# Nanobody design against a Heimdallarchaeum DUF448 protein

The target is a DUF448 domain-containing protein from Heimdallarchaeum.

Target sequence: MKPPICVICGKRFSPGTGDIIYFKETEEVKEWNKKMEREGRVGHPINAEWFCNEHLEQASKLRDLPIQEAMAKLKLIYSSKEN

Starting nanobody, numbered sequentially rather than by an antibody scheme: EVQLVESGGGLVQPGGSLRLSCAASGRTFSIFAEAWFRQAPGQEREFVAGIRLLGPRRLYADSVRGRFTNSRDNSKNTLYLQMNSLRAEDTAVYYCAASTDYRRLEFTGEEDYDYWGQGTLVTVSS

In silico complex, binder last:
Amino acid sequence: MKPPICVICGKRFSPGTGDIIYFKETEEVKEWNKKMEREGRVGHPINAEWFCNEHLEQASKLRDLPIQEAMAKLKLIYSSKEN
Amino acid sequence: EVQLVESGGGLVQPGGSLRLSCAASGRTFSIFAEAWFRQAPGQEREFVAGIRLLGPRRLYADSVRGRFTNSRDNSKNTLYLQMNSLRAEDTAVYYCAASTDYRRLEFTGEEDYDYWGQGTLVTVSS
């Protein structure tokens, strides 16, 4: 099994240096996750993503939001600042 | 709804420089990646340069690495492509594209992009 990859920075991390966060389950998410289970599909639910320890704290604060809203807020926090 | 408008194309001599701009408007909060693609006559559209907005990551096609620089002004929702040391083979219509998928760490395929501009022509000729 390959190490998980942080959705923010794209770095692989070992167990204990990150975690998965489950964001708010909307009705759309519940229906999708049930479909995945019925079909025996491998993977995490569409309302969940992996975060390394560097990014985990901010993501954890947003777990009560639907994942799309949480990711938009994380974009503002971790947005690219360029030349 | 997201709208993308490219500008900055034109005629330039080999070895010259151009800067392309792509202004985004509308529901820009939903964008998580932006890229430049180009299409020369008789060729498939190809990835040129891209930037991921969630945890910054920039990617370049090998043919442009070291010559082109992608950048973004987040306050203006505007993506730039600085093209230096231009060559005849850089002649193409350049397209700006945007993706709403935050999960993609590799975002070089056309299928990864939901919104496209109309294109701006760059001609590199004597």
């Amino acid at each position: 099994m390959k190490p998980p990859i942080c959705v923010i920075c794209g770095k692989r991390f070992s167990p204990g240096t990150g975690d998965i966060i489950y964001f708010k389950e909307t009705e759309e998410v519940k229906e999708w996750n049930k479909k995945m289970e019925r079909e025996g599909r491998v993977g995490h639910p569409i309302n969940a993503e992996w975060f390394c320890n560097e990014h985990l704290e901010q993501a954890s604060k947003l777990r009560d939001l639907p994942i799309q809203e949480a990711m938009a807020k994380l974009k503002l926090i971790y947005s690219s600042k360029e030349n | 709804e997201v709208q993308l408008v490219e500008s900055g194309g034109g005629l330039v001599q080999p070895g010259g420089s151009l800067r392309l701009s792509c202004a985004a408007s509308g529901r820009t909060f939903s964008i998580f990646a932006e890229a430049w693609f180009r299409q020369a006559p008789g060729q498939e559209r190809e990835f040129v340069a891209g930037i991921r907005l969630l945890g910054p990551r920039r990617l370049y096609a090998d043919s442009v690495r070291g010559r082109f620089t992608n950048s973004r002004d987040n306050s203006k929702n505007t993506l730039y492509l600085q093209m230096n040391s231009l060559r005849a083979e850089d002649t193409a219509v350049y397209y700006c594209a945007a993706s709403t998928d935050y999960r993609r760490l590799e975002f070089t395929g056309e299928e990864d992009y939901d919104y496209w501009g109309q294109g701006t022509l760059v001609t590199v000729s004597s």

Every structure and effect on binding described here comes from computation, not experiment.

## 1. L54Q, T100L and L105S

What this candidate does to predicted binding, relative to the template (the best design so far), is reduce it sharply. In the template, CDR2 residue L54 rests against target I8, L74 and K75, while in CDR3, L105 meets target G10 and T100 only grazes Q68. The candidate has no reliable pose. Making both leucines polar may cost hydrophobic contact, but the replacements cannot be judged separately.

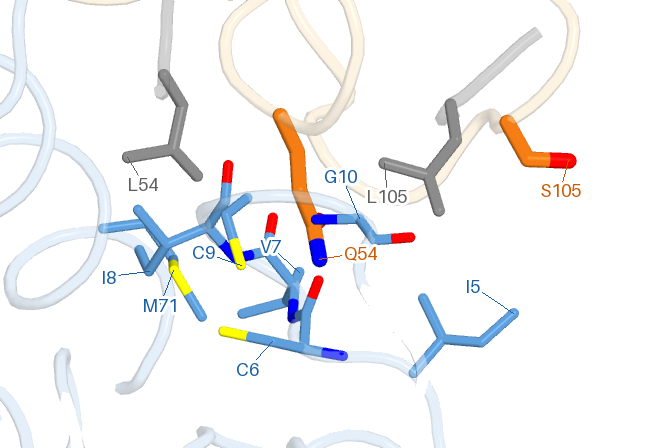
L54Q and L105S are overlaid on the template's pose near target I8, G10 and M71, with old side chains gray, new ones orange and target residues blue. Here and below, any dashes link polar atoms that lie close in one sampled model; the text follows the consensus of the predictions, so the two can differ.

## 2. S30N, Y102H and R103K

Predicted binding after these replacements is weaker. In CDR3, H102 keeps the tyrosine's contacts with target E49, I67 and M71. K103 retains the salt bridge to E49 but loses arginine's hydrogen bond to the target's I46 backbone. CDR1 position 30 stays peripheral. The smaller ring or the missing bond could be responsible.

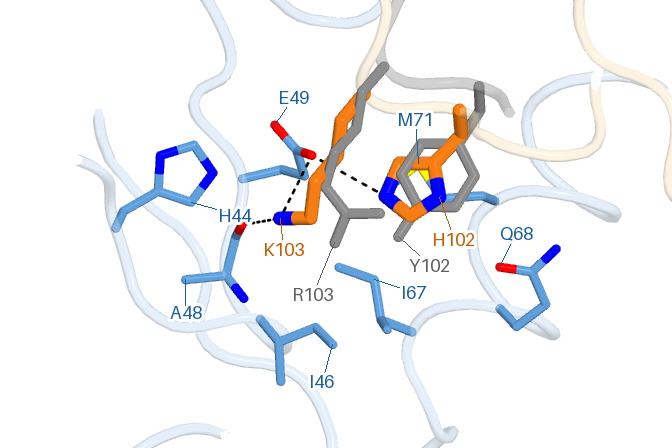
Y102H and R103K are shown with target I46, E49, I67 and M71.

## 3. Y102W

The computed outcome of Y102W is a gain in binding. Tryptophan keeps the packing on target E49, I67 and M71, extends it to Q68 and hydrogen-bonds to E49. Indole probably suits this spot because it pairs a broad nonpolar face with an NH donor for the carboxylate. This candidate becomes the template.

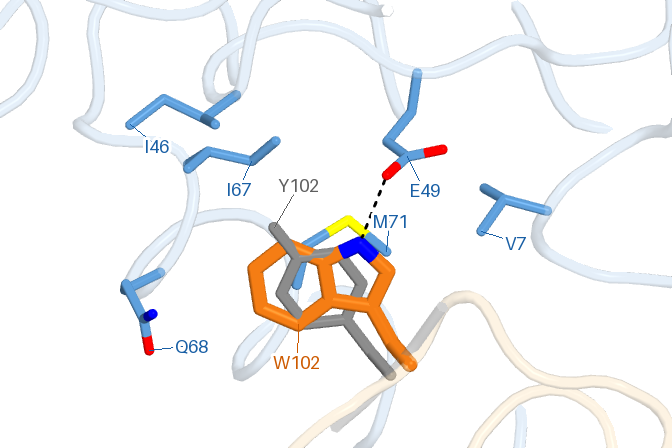
Y102W is shown with target E49, I67, Q68 and M71.

## 4. L54S

The L54S candidate is predicted to bind far more weakly than the template. Leucine packs against target V7, I8, L74 and K75, whereas serine merely brushes this area. Binder F32 also loses contact with target A72. Serine appears too small and polar for this largely hydrophobic patch between loop and helix.

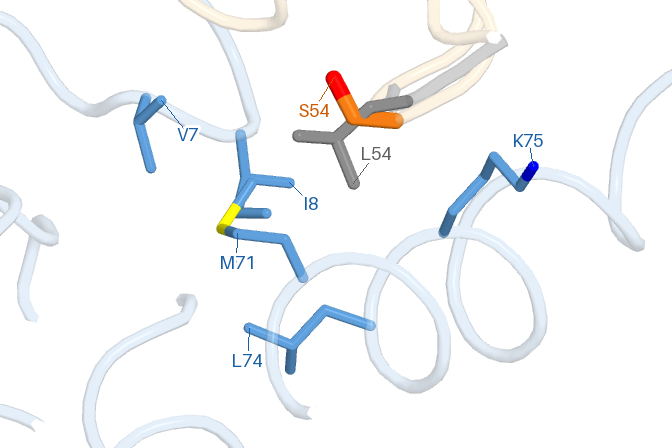
L54S is shown with target V7, I8, L74 and K75.

## 5. W102L

What W102L does to modelled binding is reduce it greatly, leaving no dependable pose. Leucine has neither the flat ring that covers target I67, Q68 and M71 nor a side-chain donor for E49. Hydrophobicity alone seems insufficient here.

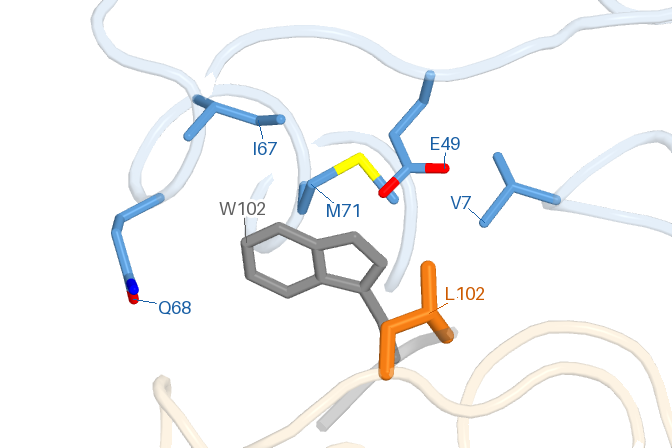
W102L is overlaid on the template's pose beside target E49, I67, Q68 and M71.

## 6. G55D, R58F and L105W

Expected binding after these replacements is about the same. W105 spreads from target G10 onto I5, V7 and C9. In CDR2, D55 gains packing on target C9, while F58 gives up arginine's faint contact with E82 and N83. The extra contacts bring no net benefit, and the template stays.

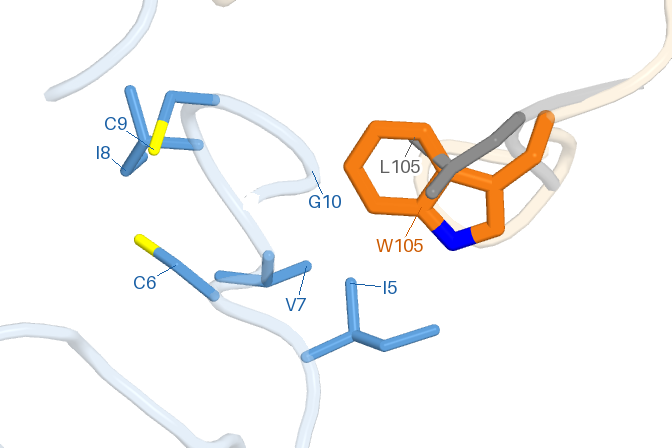
L105W is shown with target I5, V7, C9 and G10.

## 7. G55N and Y113F

The predicted outcome of G55N with Y113F is a gain in binding. Where glycine only skims target I8 and Y78, N55 packs on I8 and forms a backbone-to-backbone hydrogen bond with Y78. CDR3 position 113 has no lasting target contact either way. That makes N55 the likelier contributor, though it is not tested alone. Both replacements enter the template.

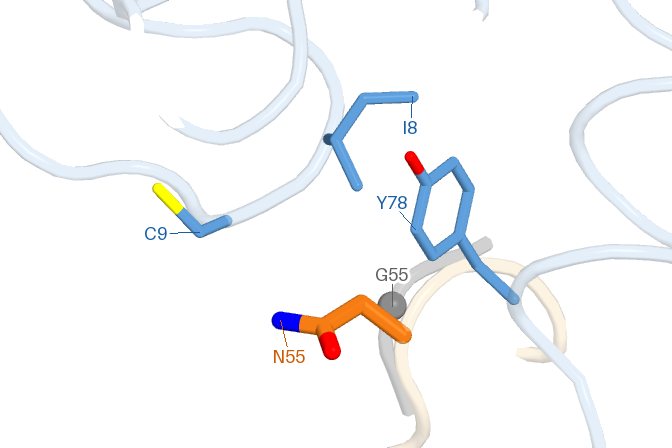
G55N is shown with target I8, C9 and Y78.

## 8. R58Y and W102M

This candidate's computed binding is weaker than the template's. Y58 forfeits the salt bridge that R58 makes to target E82 in the template. M102 still lies on target I67 and M71, but loses Q68 and the hydrogen bond to E49. Either loss could matter, and the result fits a preference for tryptophan at 102.

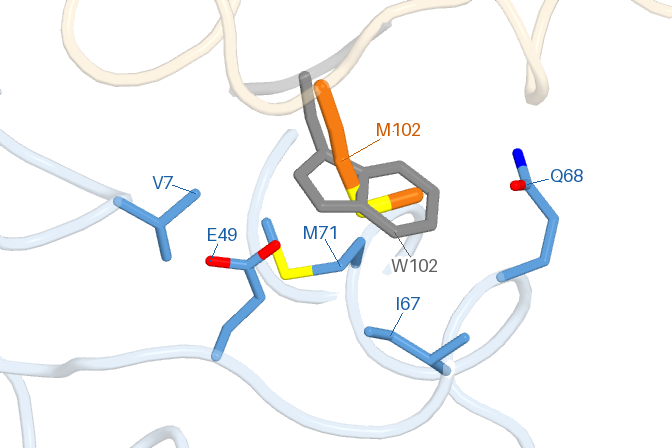
W102M is shown with target E49, I67, Q68 and M71.

## 9. F29D

What F29D does to predicted binding is essentially nothing. This CDR1 residue stops packing on target A72 but keeps its main-chain hydrogen bond to K75, suggesting that the ring is dispensable. The template keeps F29.

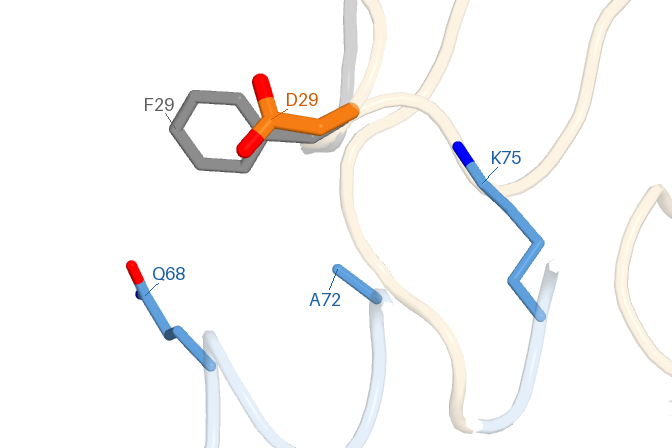
F29D is shown with target Q68, A72 and K75.

## 10. L53I

Modelled binding after L53I is weaker. Both isomers pack against target K75 from CDR2. Nearby, binder L54 loses target L74, while N55 gains C9. Branching closer to the backbone may nudge the loop, but the contacts do not clearly explain the loss.

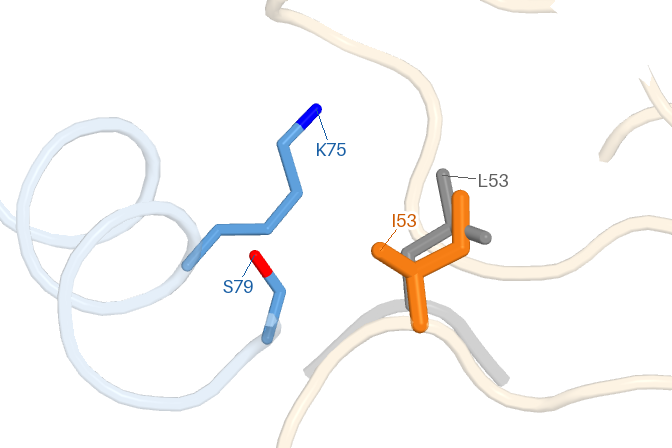
L53I is shown with target K75 and S79.

## 11. F29I, I31V and L53F

The predicted outcome of these replacements is a large loss of binding. V31 and F53 preserve their predecessors' contacts with target K75, but I29 disengages and the pose shifts. Binder T28 loses its hydrogen bond to K75, and R52 loses those to the target backbone at V7 and I8. New contacts from binder S30 and N55 apparently cannot compensate, and no single replacement can be blamed.

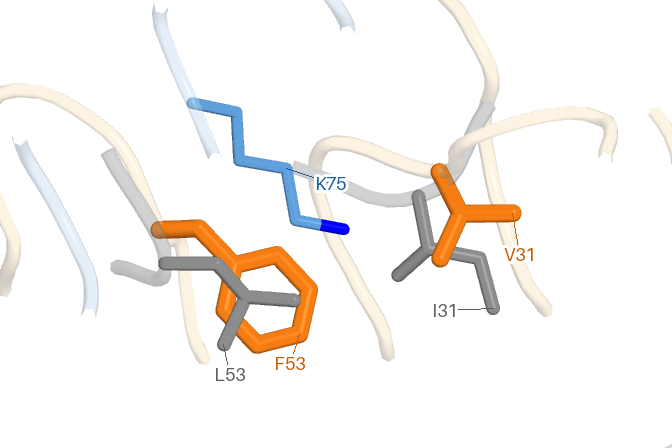
L53F and I31V are shown with target K75.

## 12. S30T

The S30T candidate's expected binding is on par with the template's. Serine grazes target Q68 and K75, and threonine grazes only Q68. An added methyl group seems to matter little at this edge of the interface, and S30 stays.

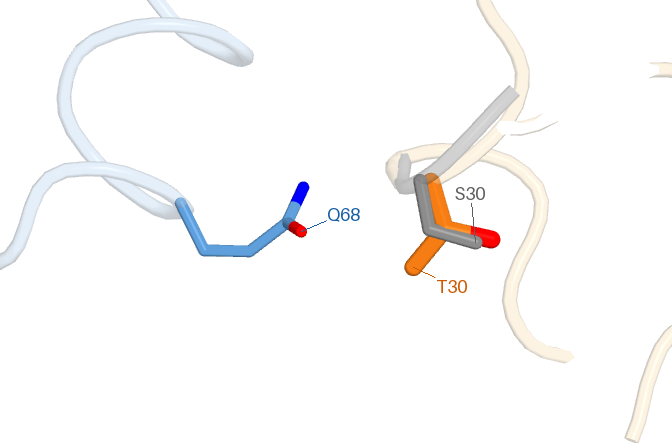
S30T is shown with target Q68.

## 13. F32V and N55D

What F32V with N55D does to computed binding is reduce it sharply, and no trustworthy pose emerges. Valine is probably too short to replace the CDR1 ring lying on target M71 and K75. Aspartate adds a charge where N55 meets target I8 and Y78. Since candidate 6 tolerates D55, suspicion leans toward F32V, without proof.

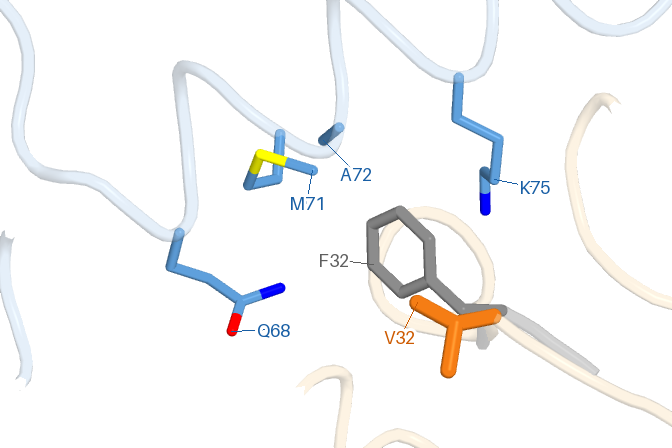
F32V is overlaid on the template's pose beside target M71, A72 and K75.

## 14. I31L

Predicted binding after I31L is effectively unchanged. Both residues hydrogen-bond to target K75 through their main chain, which plausibly explains why the isomers are interchangeable. The template keeps I31.

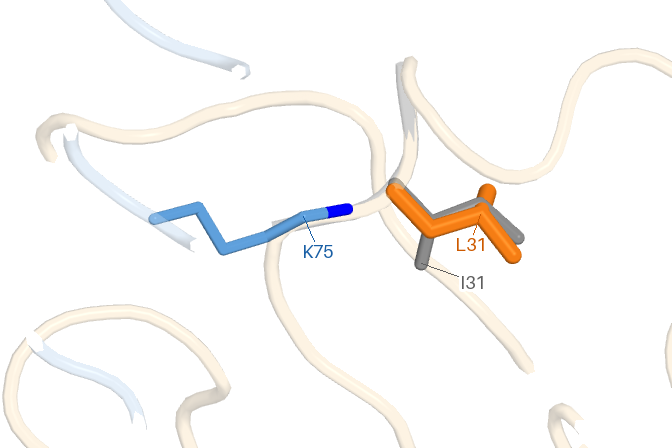
I31L is shown with target K75.

## 15. S30R and L54Y

The modelled outcome of S30R with L54Y is a large loss of binding, with no credible pose. Tyrosine may be too bulky for leucine's place against target I8, L74 and K75. Arginine also brings a positive charge near K75, so the cause remains ambiguous.

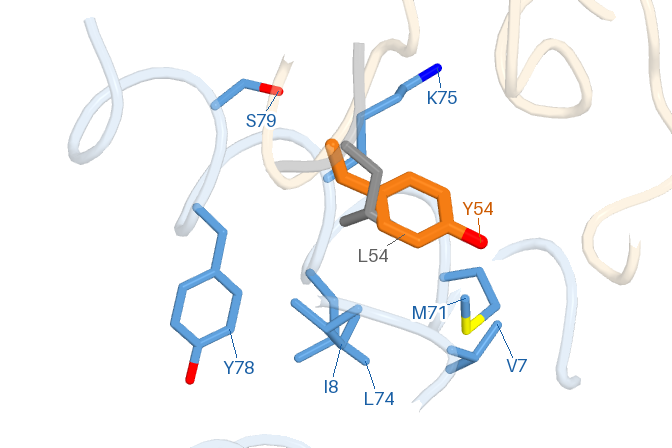
L54Y is shown with target I8, L74, K75 and Y78.

## 16. F29D, L53I and P56G

This candidate is predicted to bind more strongly than the template. D29 and I53 keep their predecessors' contacts with target K75. In CDR2, G56 gives up proline's packing on target S79 and just brushes N83. Binder I51 now packs on N83, and N55 trades target I8 for packing and a hydrogen bond at C9. L54 loses target I8 and L74.

On the same template, F29D alone is neutral and L53I alone is unfavorable. The gain therefore seems to need P56G, perhaps in combination, with glycine's flexibility letting CDR2 resettle. All three replacements are kept.

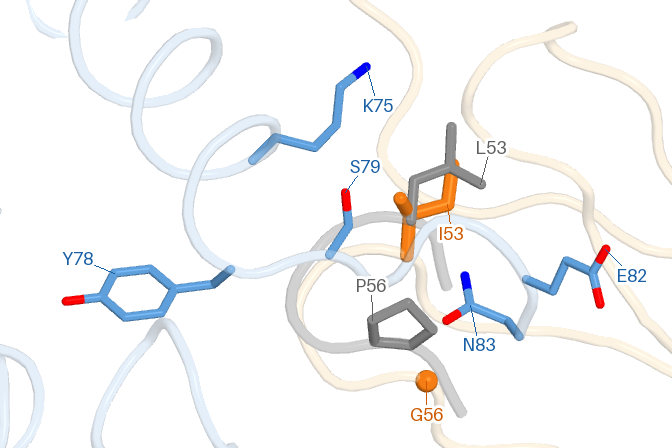
L53I and P56G are shown with target K75, S79, E82 and N83.

## The final design

Candidate 16 is the best overall, carrying F29D, L53I, G55N, P56G, Y102W and Y113F. Its predicted binding is far stronger than the starting nanobody's, and its interface is modelled with confidence.

Final sequence: EVQLVESGGGLVQPGGSLRLSCAASGRTDSIFAEAWFRQAPGQEREFVAGIRILNGRRLYADSVRGRFTNSRDNSKNTLYLQMNSLRAEDTAVYYCAASTDWRRLEFTGEEDFDYWGQGTLVTVSS

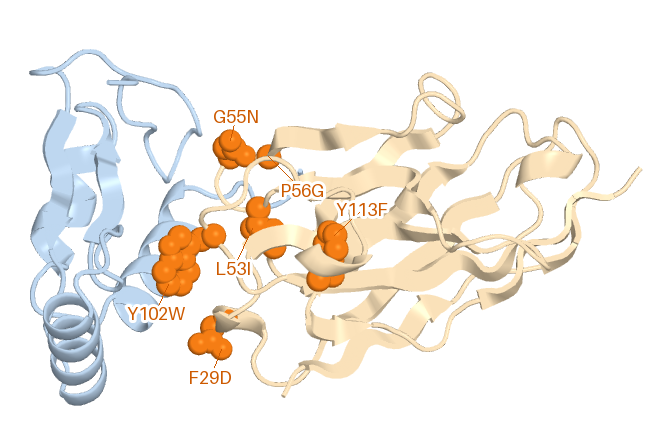
The final complex shows the target in pale blue and the binder in pale orange, with side chains that differ from the start as orange spheres.

## What this target wants from a binder

The predictions favor tryptophan at binder position 102, covering target V7, I67, Q68 and M71 and hydrogen-bonding to E49. Beside it, R103 supplies a positive charge for E49. Target K75 is the other hub, held by the binder's main chain at 28, 29 and 31 and flanked by F32, I53 and L54. Leucine is favored at 54, even though its final contacts narrow to K75, and the ring at 32 appears worth keeping.

Along the target's V7–C9 loop, the models favor hydrogen-bond donors for the backbone, supplied by R52 and N55. Glycine at 56 accompanies a pose in which binder R58 and framework R72 and N74 engage the target's tail, although binder D73 sits close to the like-charged target E82.

Positions 29, 30 and 31 tolerate some replacements individually. The predictions argue against a small polar residue at 54, leucine at 102, isoleucine at 53 on its own and, less certainly, a bulky ring at 54 or a short side chain at 32.